The starting design is an antibody Fv modelled against a Tox-PL-2 domain-containing protein from Cyanobacteriota.

Target sequence: MIPISIEQIYKLKEIIAKYKNLECVECAQAIQDYLVSQRISGKRLKLYTGSGIGRDSYIYDESVSGDAISINGRHQGIMIIIDGVEMIFDNHHPDGVTRNQWLANLLFYNKLYNGQQFQITEEAF

Starting design: VH: QVQLVQSGAEVKKPGASVKVSCKASGYTFTSYAINWVRQAPGQGLEWMGEIEPLDGYTYYDEKFQGRVTMTRDTSISTAYMELSRLRSDDTAVYYCARTLGRLEPSLAYWGQGTTVTVSS VL: DIQMTQSPSFLSASVGDRVTITCRASQSVNNFLAWYQQKPEKAPKRLIYKASTLASGVPSRFSGSGSGTEFTLTISSLQPEDFATYYCQQYYRNSLTFGQGTKLEIK

Co-folded model of the target and the binder:
């Protein structure tokens, strides 16, 4: 396992800066492609609310003001380990955020009102 | 500051349609749902439905399904409610209202109301 | 569909009185309940949300309590500007339902 360098983290920030709201899949792919090219291991995390329509198709990030960050109930981020901590990078977090904080900040209707959690798929690379 | 300004009073005959506008200002229009609530003379408040302005998705109360259409124009931060096949008991004040939070659906900000009178 | 029943429908009281209005839901709405005040020819004004959270700018004489199916709005010392109609409203899940209202008049 090759630890990520400060220069590589800076490069991730540049990559992420190219992506806008609702472009989480494209952003995640670009991060993963870079990390693979640098021989840095990680995981692609895919979140699903359980519905692509209705109120649960909207995902909000409490750390991001404004619009929903998803309108189809799905969101993705890239997880790497930095100094023993699981850090997530997505199109809204160029500096990374801990996995626990990332999941805590992401809200959808049934999570808030009925305690439902995301379905999570993890794909190692 | 958050402000919702509605279109003016309307007088309609039974069988016609009415379209009420609600122009929003002071916030990011696409980030919060707009609800429509009506109040017949001497009566209570009645929720009609809501629209999510980001993608235009709507939720209608079953009572109005098939007669109400809620739309929006994000370029001018305006929501619309259209009610068709009007009856005399559709005479009411129609309000638009914005939710407090993106996931807090209590109605924090209200328009001034639009009086719609349906009479022959 | 969740029915909201307020009591009383009509209340006569004097300035300085403690006033209590209740609201009953036909099924649990947890704490997803709001209270609104409406004066004649005005839009409603939100007083309380999440059953007990006071809205910004609302005087502290207003308070809300309850959860599940039974809720109460209390005005601890009635003021002249408090004569109005009061509505509870549930916002649990995908529908919003108002109570029928309580008209508060000066005695």
């Amino acid at each position: 396992m090759i630890p990520i360098s400060i220069e590589q983290i800076y490069k991730l920030k540049e990559i992420i800066a190219k992506y806008k709201n609702l472009e989480c899949v494209e952003c995640a792919q670009a991060i993963q492609d870079y990390l693979v090219s640098q021989r840095i291991s990680g995981k692609r995390l895919k979140l699903y609310t359980g519905s692509g329509i209705g109120r649960d198709s909207y995902i909000y990030d409490e750390s991001v003001s404004g619009d929903a960050i998803s309108i189809n109930g799905r969101h993705q981020g890239i997880m790497i380990i930095i100094d023993g901590v699981e850090m997530i990078f997505d199109n809204h977090h160029p500096d990374g955020v801990t996995r626990n904080q990332w999941l805590a900040n992401l809200l959808f209707y049934n999570k808030l009102y009925n305690g439902q959690q995301f379905q999570i798929t993890e794909e190692a690379f | 500051q958050v402000q919702l300004v509605q279109s003016g009073a309307e007088v309609k005959k039974p069988g016609a349609s009415v379209k009420v506008s609600c122009k929003a200002s002071g916030y990011t229009f696409t980030s919060y749902a707009i609800n429509w609530v009506r109040q017949a003379p001497g009566q209570g408040l009645e929720w009609m439905g809501e629209i999510e302005p980001l993608d235009g998705y709507t939720y209608y109360d079953e009572k109005f399904q098939g007669r109400v259409t809620m739309t929006r124009d994000t370029s001018i931060s305006t929501a619309y409610m259209e009610l068709s096949r009007l009856r005399s008991d559709d005479t009411a004040v129609y309000y638009c209202a914005r939710t407090l939070g993106r996931l807090e659906p209590s109605l924090a900000y209200w328009g001034q109301g639009t009086t719609v009178t349906v009479s022959s | 569909d969740i029915q909201m029943t307020q009591s009383p429908s009509f209340l006569s009281a004097s300035v300085g009185d403690r006033v209590t209005i209740t609201c009953r839901a036909s099924q649990s709405v947890n704490n997803f309940l709001a209270w609104y005040q409406q004066k004649p020819e005005k839009a409603p004004k939100r007083l309380i949300y999440k059953a007990s959270t006071l809205a910004s700018g609302v005087p502290s004489r207003f308070s809300g309590s309850g959860s599940g199916t039974e809720f109460t709005l209390t005005i601890s010392s009635l003021q002249p500007e408090d004569f109005a109609t009061y509505y509870c409203q549930q916002y649990y899940r995908n529908s919003l339902t108002f109570g029928q209202g309580t008209k508060l008049e000066i005695k």

All structures, and the effects of all sequence changes, are computed rather than measured. Binder residues are labelled heavy or light and numbered sequentially along each chain, not by an antibody scheme.

The heavy chain lies across the target's loops, with CDR-H1 at G66 and D67, CDR-H2 around G54, R55 and Y58, and CDR-H3 reaching from Y60 to helical L112 and Y113. The light chain meets target Y109, Y113 and N114. It also touches target R55, which forms a salt bridge with heavy E50. Each candidate is built on the best design so far, called the template.

## Candidate 1: light 94

Light N94->E replaces an amide that hydrogen-bonds to target R55 and rests against it. The substitution leaves the binder's predicted hold looser than the template's. No reliable pose emerges to explain why an acid fares poorly beside arginine, and the starting design stays.

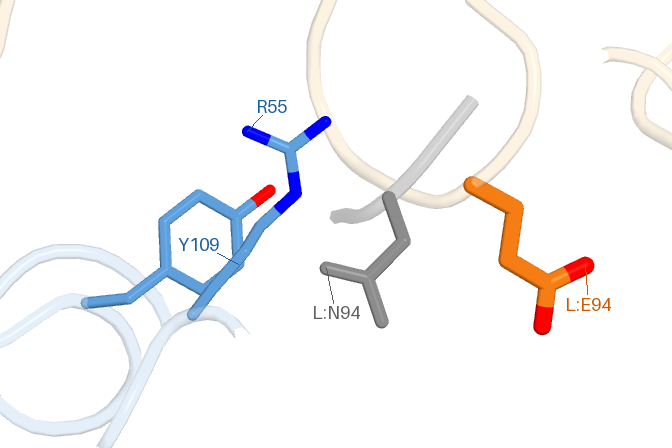
Light N94->E is laid onto the template's pose near target R55 and Y109, with the old side chain gray, the new one orange and target residues blue. Only one of the repeated predictions is pictured each time, with dashes for its possible hydrogen bonds; the text counts only contacts that most of the models share.

## Candidate 2: heavy 30, 55 and 103

Heavy T30->I/D55->G/L103->I alters all three heavy loops. The threonine hydrogen-bonds to target D67, the aspartate to target Y58, and the leucine nestles among target Y60, L107 and L112. Together the substitutions are predicted to render the binder less potent, and they are set aside. The pose is uncertain, so lost hydrogen bonds and altered branching both remain possible causes.

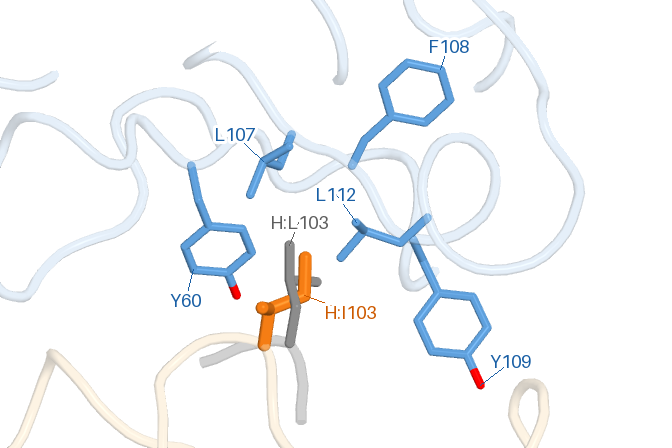
Heavy L103->I is shown with target Y60, L107, F108, Y109 and L112.

## Candidate 3: heavy 52

Heavy E52->L exchanges a glutamate lying against target Y58 for leucine. The computed binding outcome is a large gain, and this candidate becomes the template.

The leucine touches target G54 and R55 as well as Y58. Heavy P53 and L54 also settle against that tyrosine, the latter adding a backbone hydrogen bond. A nonpolar side chain probably suits this spot because it covers the ring without the cost of stripping water from a charge.

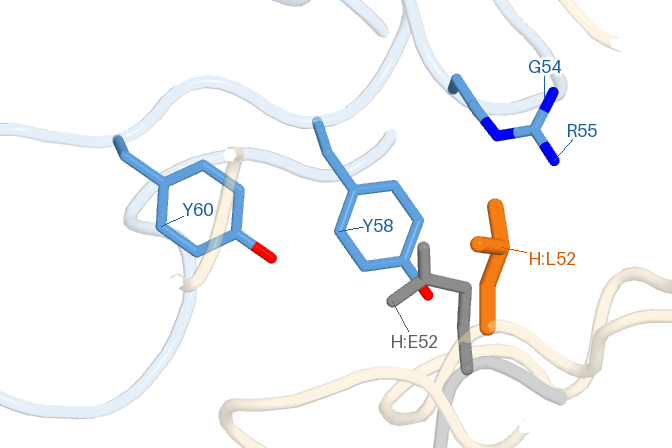
Heavy E52->L is shown with target G54, R55, Y58 and Y60.

## Candidate 4: heavy 31

Heavy S31->L replaces a serine that hydrogen-bonds to target D67 and to the backbone at G66 and D67. The variant is predicted to perform far worse than the template and is dropped. It cannot be placed reliably, but leucine has no hydroxyl and may be too bulky for so close an approach to the loop.

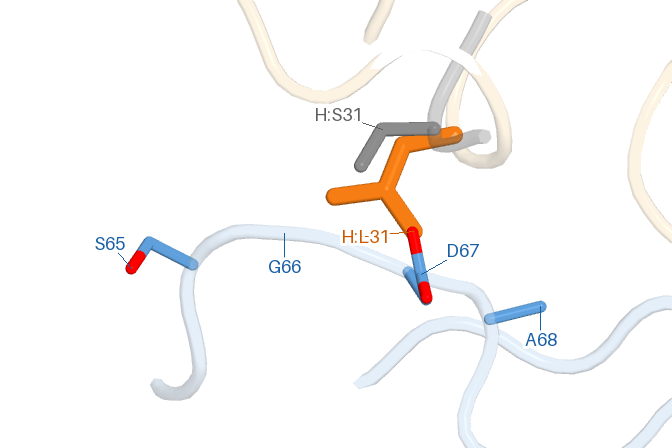
Heavy S31->L is laid onto the template's pose beside target S65, G66, D67 and A68.

## Candidate 5: heavy 31, 52 and 55

Heavy S31->R/L52->E/D55->N changes the serine at target G66 and D67, the leucine against target G54, R55 and Y58, and the aspartate bonded to target Y58. The predicted binding outlook is strongly negative, so the template stands. No dependable pose is available. Losing the serine and restoring the glutamate are both plausible causes, given the earlier candidates, while the asparagine's effect is unknown.

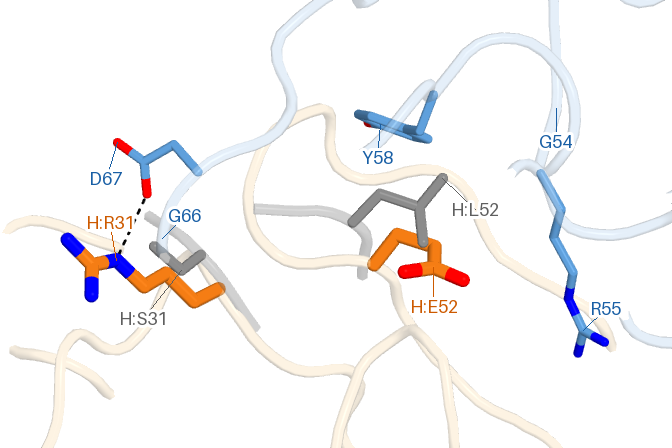
Heavy S31->R/L52->E is shown with target G54, R55, Y58, G66 and D67.

## Candidate 6: light 93

Light R93->E reverses the charge of a residue whose backbone hydrogen-bonds to target Y109. According to the model, it likely diminishes binding, and it is not kept.

The glutamate only grazes target R55. Heavy P105 gains contact with target Y109, but CDR-H2 loses some contacts with target G54 and Y58. Since the original bond came from the backbone, the side chain's effect may be indirect.

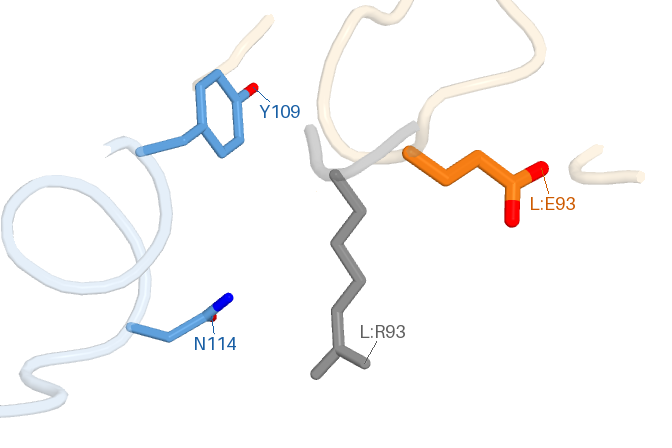
Light R93->E is shown with target Y109 and N114.

## Candidate 7: light 94

Light N94->E again replaces the asparagine bonded to target R55, now on the template carrying heavy L52. It leaves the modelled hold looser, and the asparagine stays. The glutamate finds no lasting partner, and the contacts elsewhere shift as in candidate 6. Placing opposite charges near each other evidently does not guarantee a salt bridge.

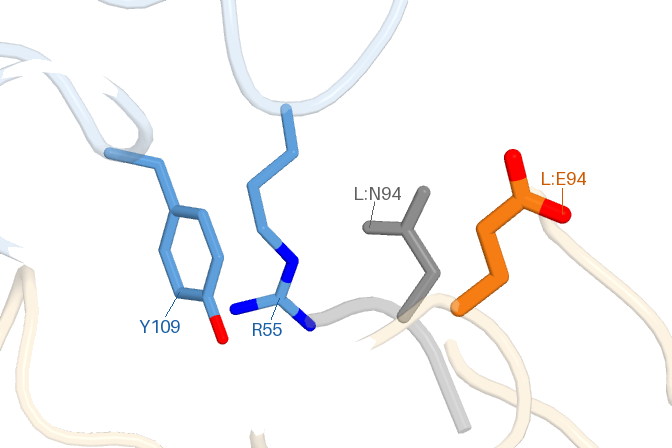
Light N94->E is shown with target R55 and Y109.

## Candidate 8: heavy 59

Heavy Y59->G removes a tyrosine that leans on target R55 and hydrogen-bonds to its backbone. This is expected to render the binder less potent, so the template is unchanged. Glycine makes no persistent contact, and CDR-H2 again gives up contacts with target G54 and Y58. The ring may help seat the loop, or glycine may make it too flexible.

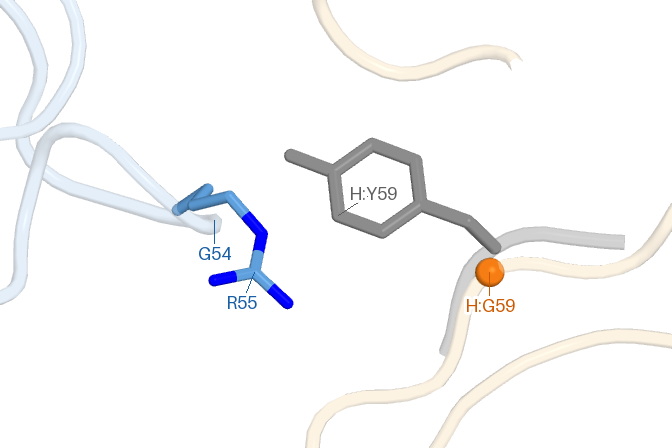
Heavy Y59->G is shown with target G54 and R55.

## Candidate 9: heavy 102

Heavy R102->V replaces an arginine that lies along target Y60 and hydrogen-bonds to the backbone of target D61, V64 and G66. The predicted binding outcome is a large loss, and arginine is retained. The variant's pose is unresolved, but a short, nonpolar valine presumably cannot replace a long side chain that donates bonds to backbone carbonyls.

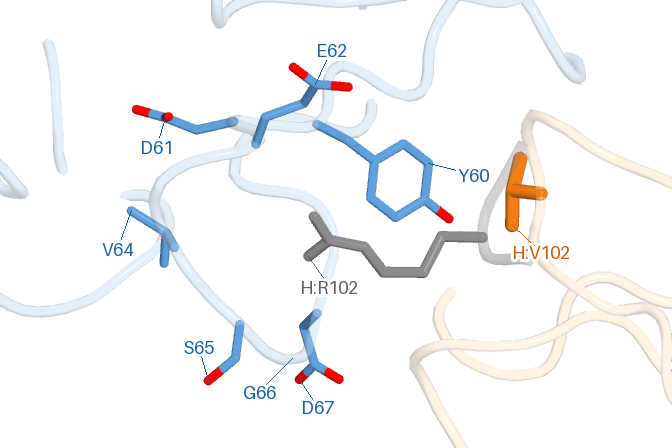
Heavy R102->V is laid onto the template's pose near target Y60, D61, V64 and G66.

## Candidate 10: heavy 52, light 32 and 94

Heavy L52->Y/light F32->L/light N94->E changes the leucine against target G54, R55 and Y58, the phenylalanine against target Y113, and the asparagine bonded to target R55. The variant is predicted to perform far better than the template and takes its place.

Heavy Y52 rests on target Y58, and light L32 spans target Y109 and Y113. Light E94 now forms a salt bridge with target R55, while heavy E50 loses its own. Heavy P105, light K50 and light N30 gain contacts with target Y109, Y113 and N114, respectively, although heavy P53 and L54 lose interactions with target Y58.

Because light N94->E was unfavorable alone, its companions may reseat the binder so that the charges can pair. No single substitution can be credited.

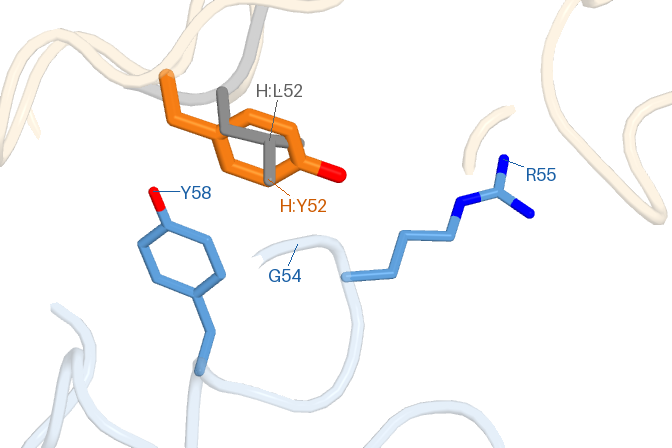
Heavy L52->Y is shown with target G54, R55 and Y58.

## Candidate 11: heavy 30, light 50 and 92

Heavy T30->Y/light K50->F/light Y92->V replaces the threonine bonded to target D67, the lysine against target Y113, and a tyrosine whose backbone bonds to target R55. The computed binding outlook is strongly negative, and none is carried forward. Without a trustworthy pose the cause is unclear, though a large ring at heavy 30 could crowd the target loop.

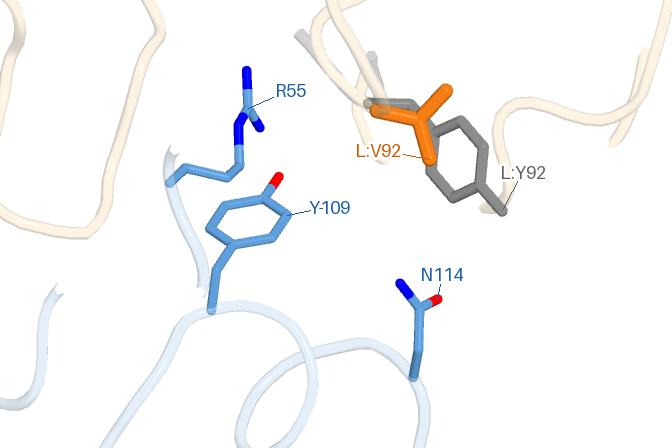
Light Y92->V is shown with target R55, Y109 and N114.

## Candidate 12: heavy 57 and 102, light 30

Heavy Y57->Q/heavy R102->D/light N30->Q alters the tyrosine covering target I53 and G54, the arginine bonded to the target backbone beyond Y60, and the asparagine bonded to target N114. By the model's account, the set likely diminishes binding greatly, so it is discarded.

Heavy Q57 hydrogen-bonds to the backbone of target G54, heavy D102 to target Y60, and light Q30 to target N114 and the Y113 backbone. However, the arginine's bonds vanish, and CDR-H1 loses contacts with target G66 and D67. The new bonds probably fail to compensate for those lost along this loop.

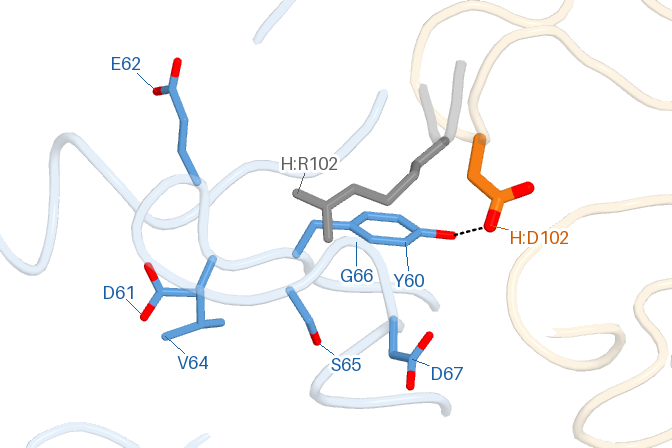
Heavy R102->D is shown with target Y60, D61, V64, G66 and D67.

## Candidate 13: heavy 32 and 102, light 94

Heavy Y32->F/heavy R102->P/light E94->N changes a tyrosine with no stable target contact, the same backbone-binding arginine, and the glutamate paired with target R55. It leaves the predicted hold far looser, and the template stands.

The phenylalanine remains out of steady contact, the proline keeps only the packing against target Y60, and the asparagine hydrogen-bonds to target R55 in place of the salt bridge. Candidate 9 suggests that losing arginine could explain much of the decline.

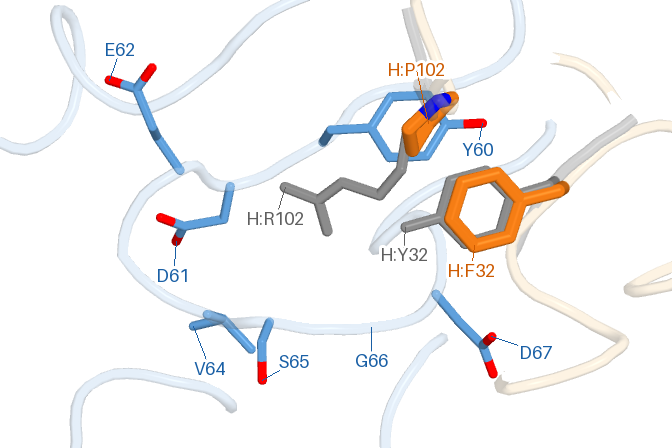
Heavy R102->P/Y32->F is shown with target Y60, D61, V64 and G66.

## Candidate 14: heavy 55, light 91 and 92

Heavy D55->S/light Y91->D/light Y92->Q replaces an aspartate touching target Y58 and I71, and two tyrosines whose backbones bond to target R55, the first also to target Y109. The computed binding outcome is a large loss.

Those contacts survive, and the serine and glutamine even add hydrogen bonds. Elsewhere, heavy L54, heavy Y57 and light K50 part from target A68, I53 and Y113, respectively. The contacts do not readily explain so large a drop, though the tyrosine rings may support the binder's own loops.

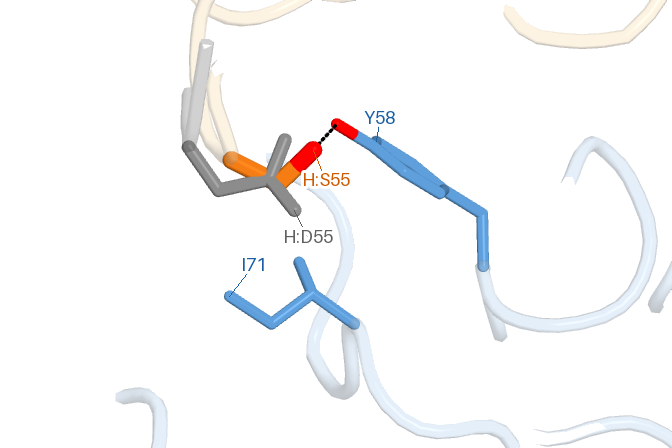
Heavy D55->S is shown with target Y58 and I71.

## What the predictions favor

Candidate 10 is the best overall and is predicted to bind far better than the start, from which it differs by heavy E52->Y/light F32->L/light N94->E.

Final design: VH: QVQLVQSGAEVKKPGASVKVSCKASGYTFTSYAINWVRQAPGQGLEWMGEIYPLDGYTYYDEKFQGRVTMTRDTSISTAYMELSRLRSDDTAVYYCARTLGRLEPSLAYWGQGTTVTVSS VL: DIQMTQSPSFLSASVGDRVTITCRASQSVNNLLAWYQQKPEKAPKRLIYKASTLASGVPSRFSGSGSGTEFTLTISSLQPEDFATYYCQQYYRESLTFGQGTKLEIK

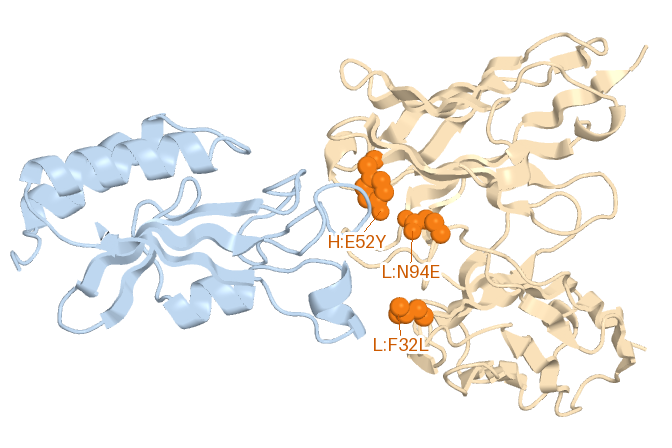
The final complex is shown with the target pale blue, the binder pale orange and side chains that differ from the start as orange spheres.

Along the target loop from D61 to D67, the predictions favor well-placed hydrogen-bond donors: arginine at heavy 102, a small serine at heavy 31 and, less certainly, threonine at heavy 30. Against target Y58, they favor leucine or tyrosine over glutamate at heavy 52. Around target Y109 to Y113, the best design supplies nonpolar packing from heavy L103, heavy P105 and light L32. At target R55, light E94 appears in a gain only alongside heavy Y52 and light L32.

The predictions disfavor bulk at heavy 31, glycine at heavy 59, glutamate at light 93 and every tested replacement of heavy R102. They also lean toward keeping heavy D55, light Y91 and light Y92, although these were changed only in combinations.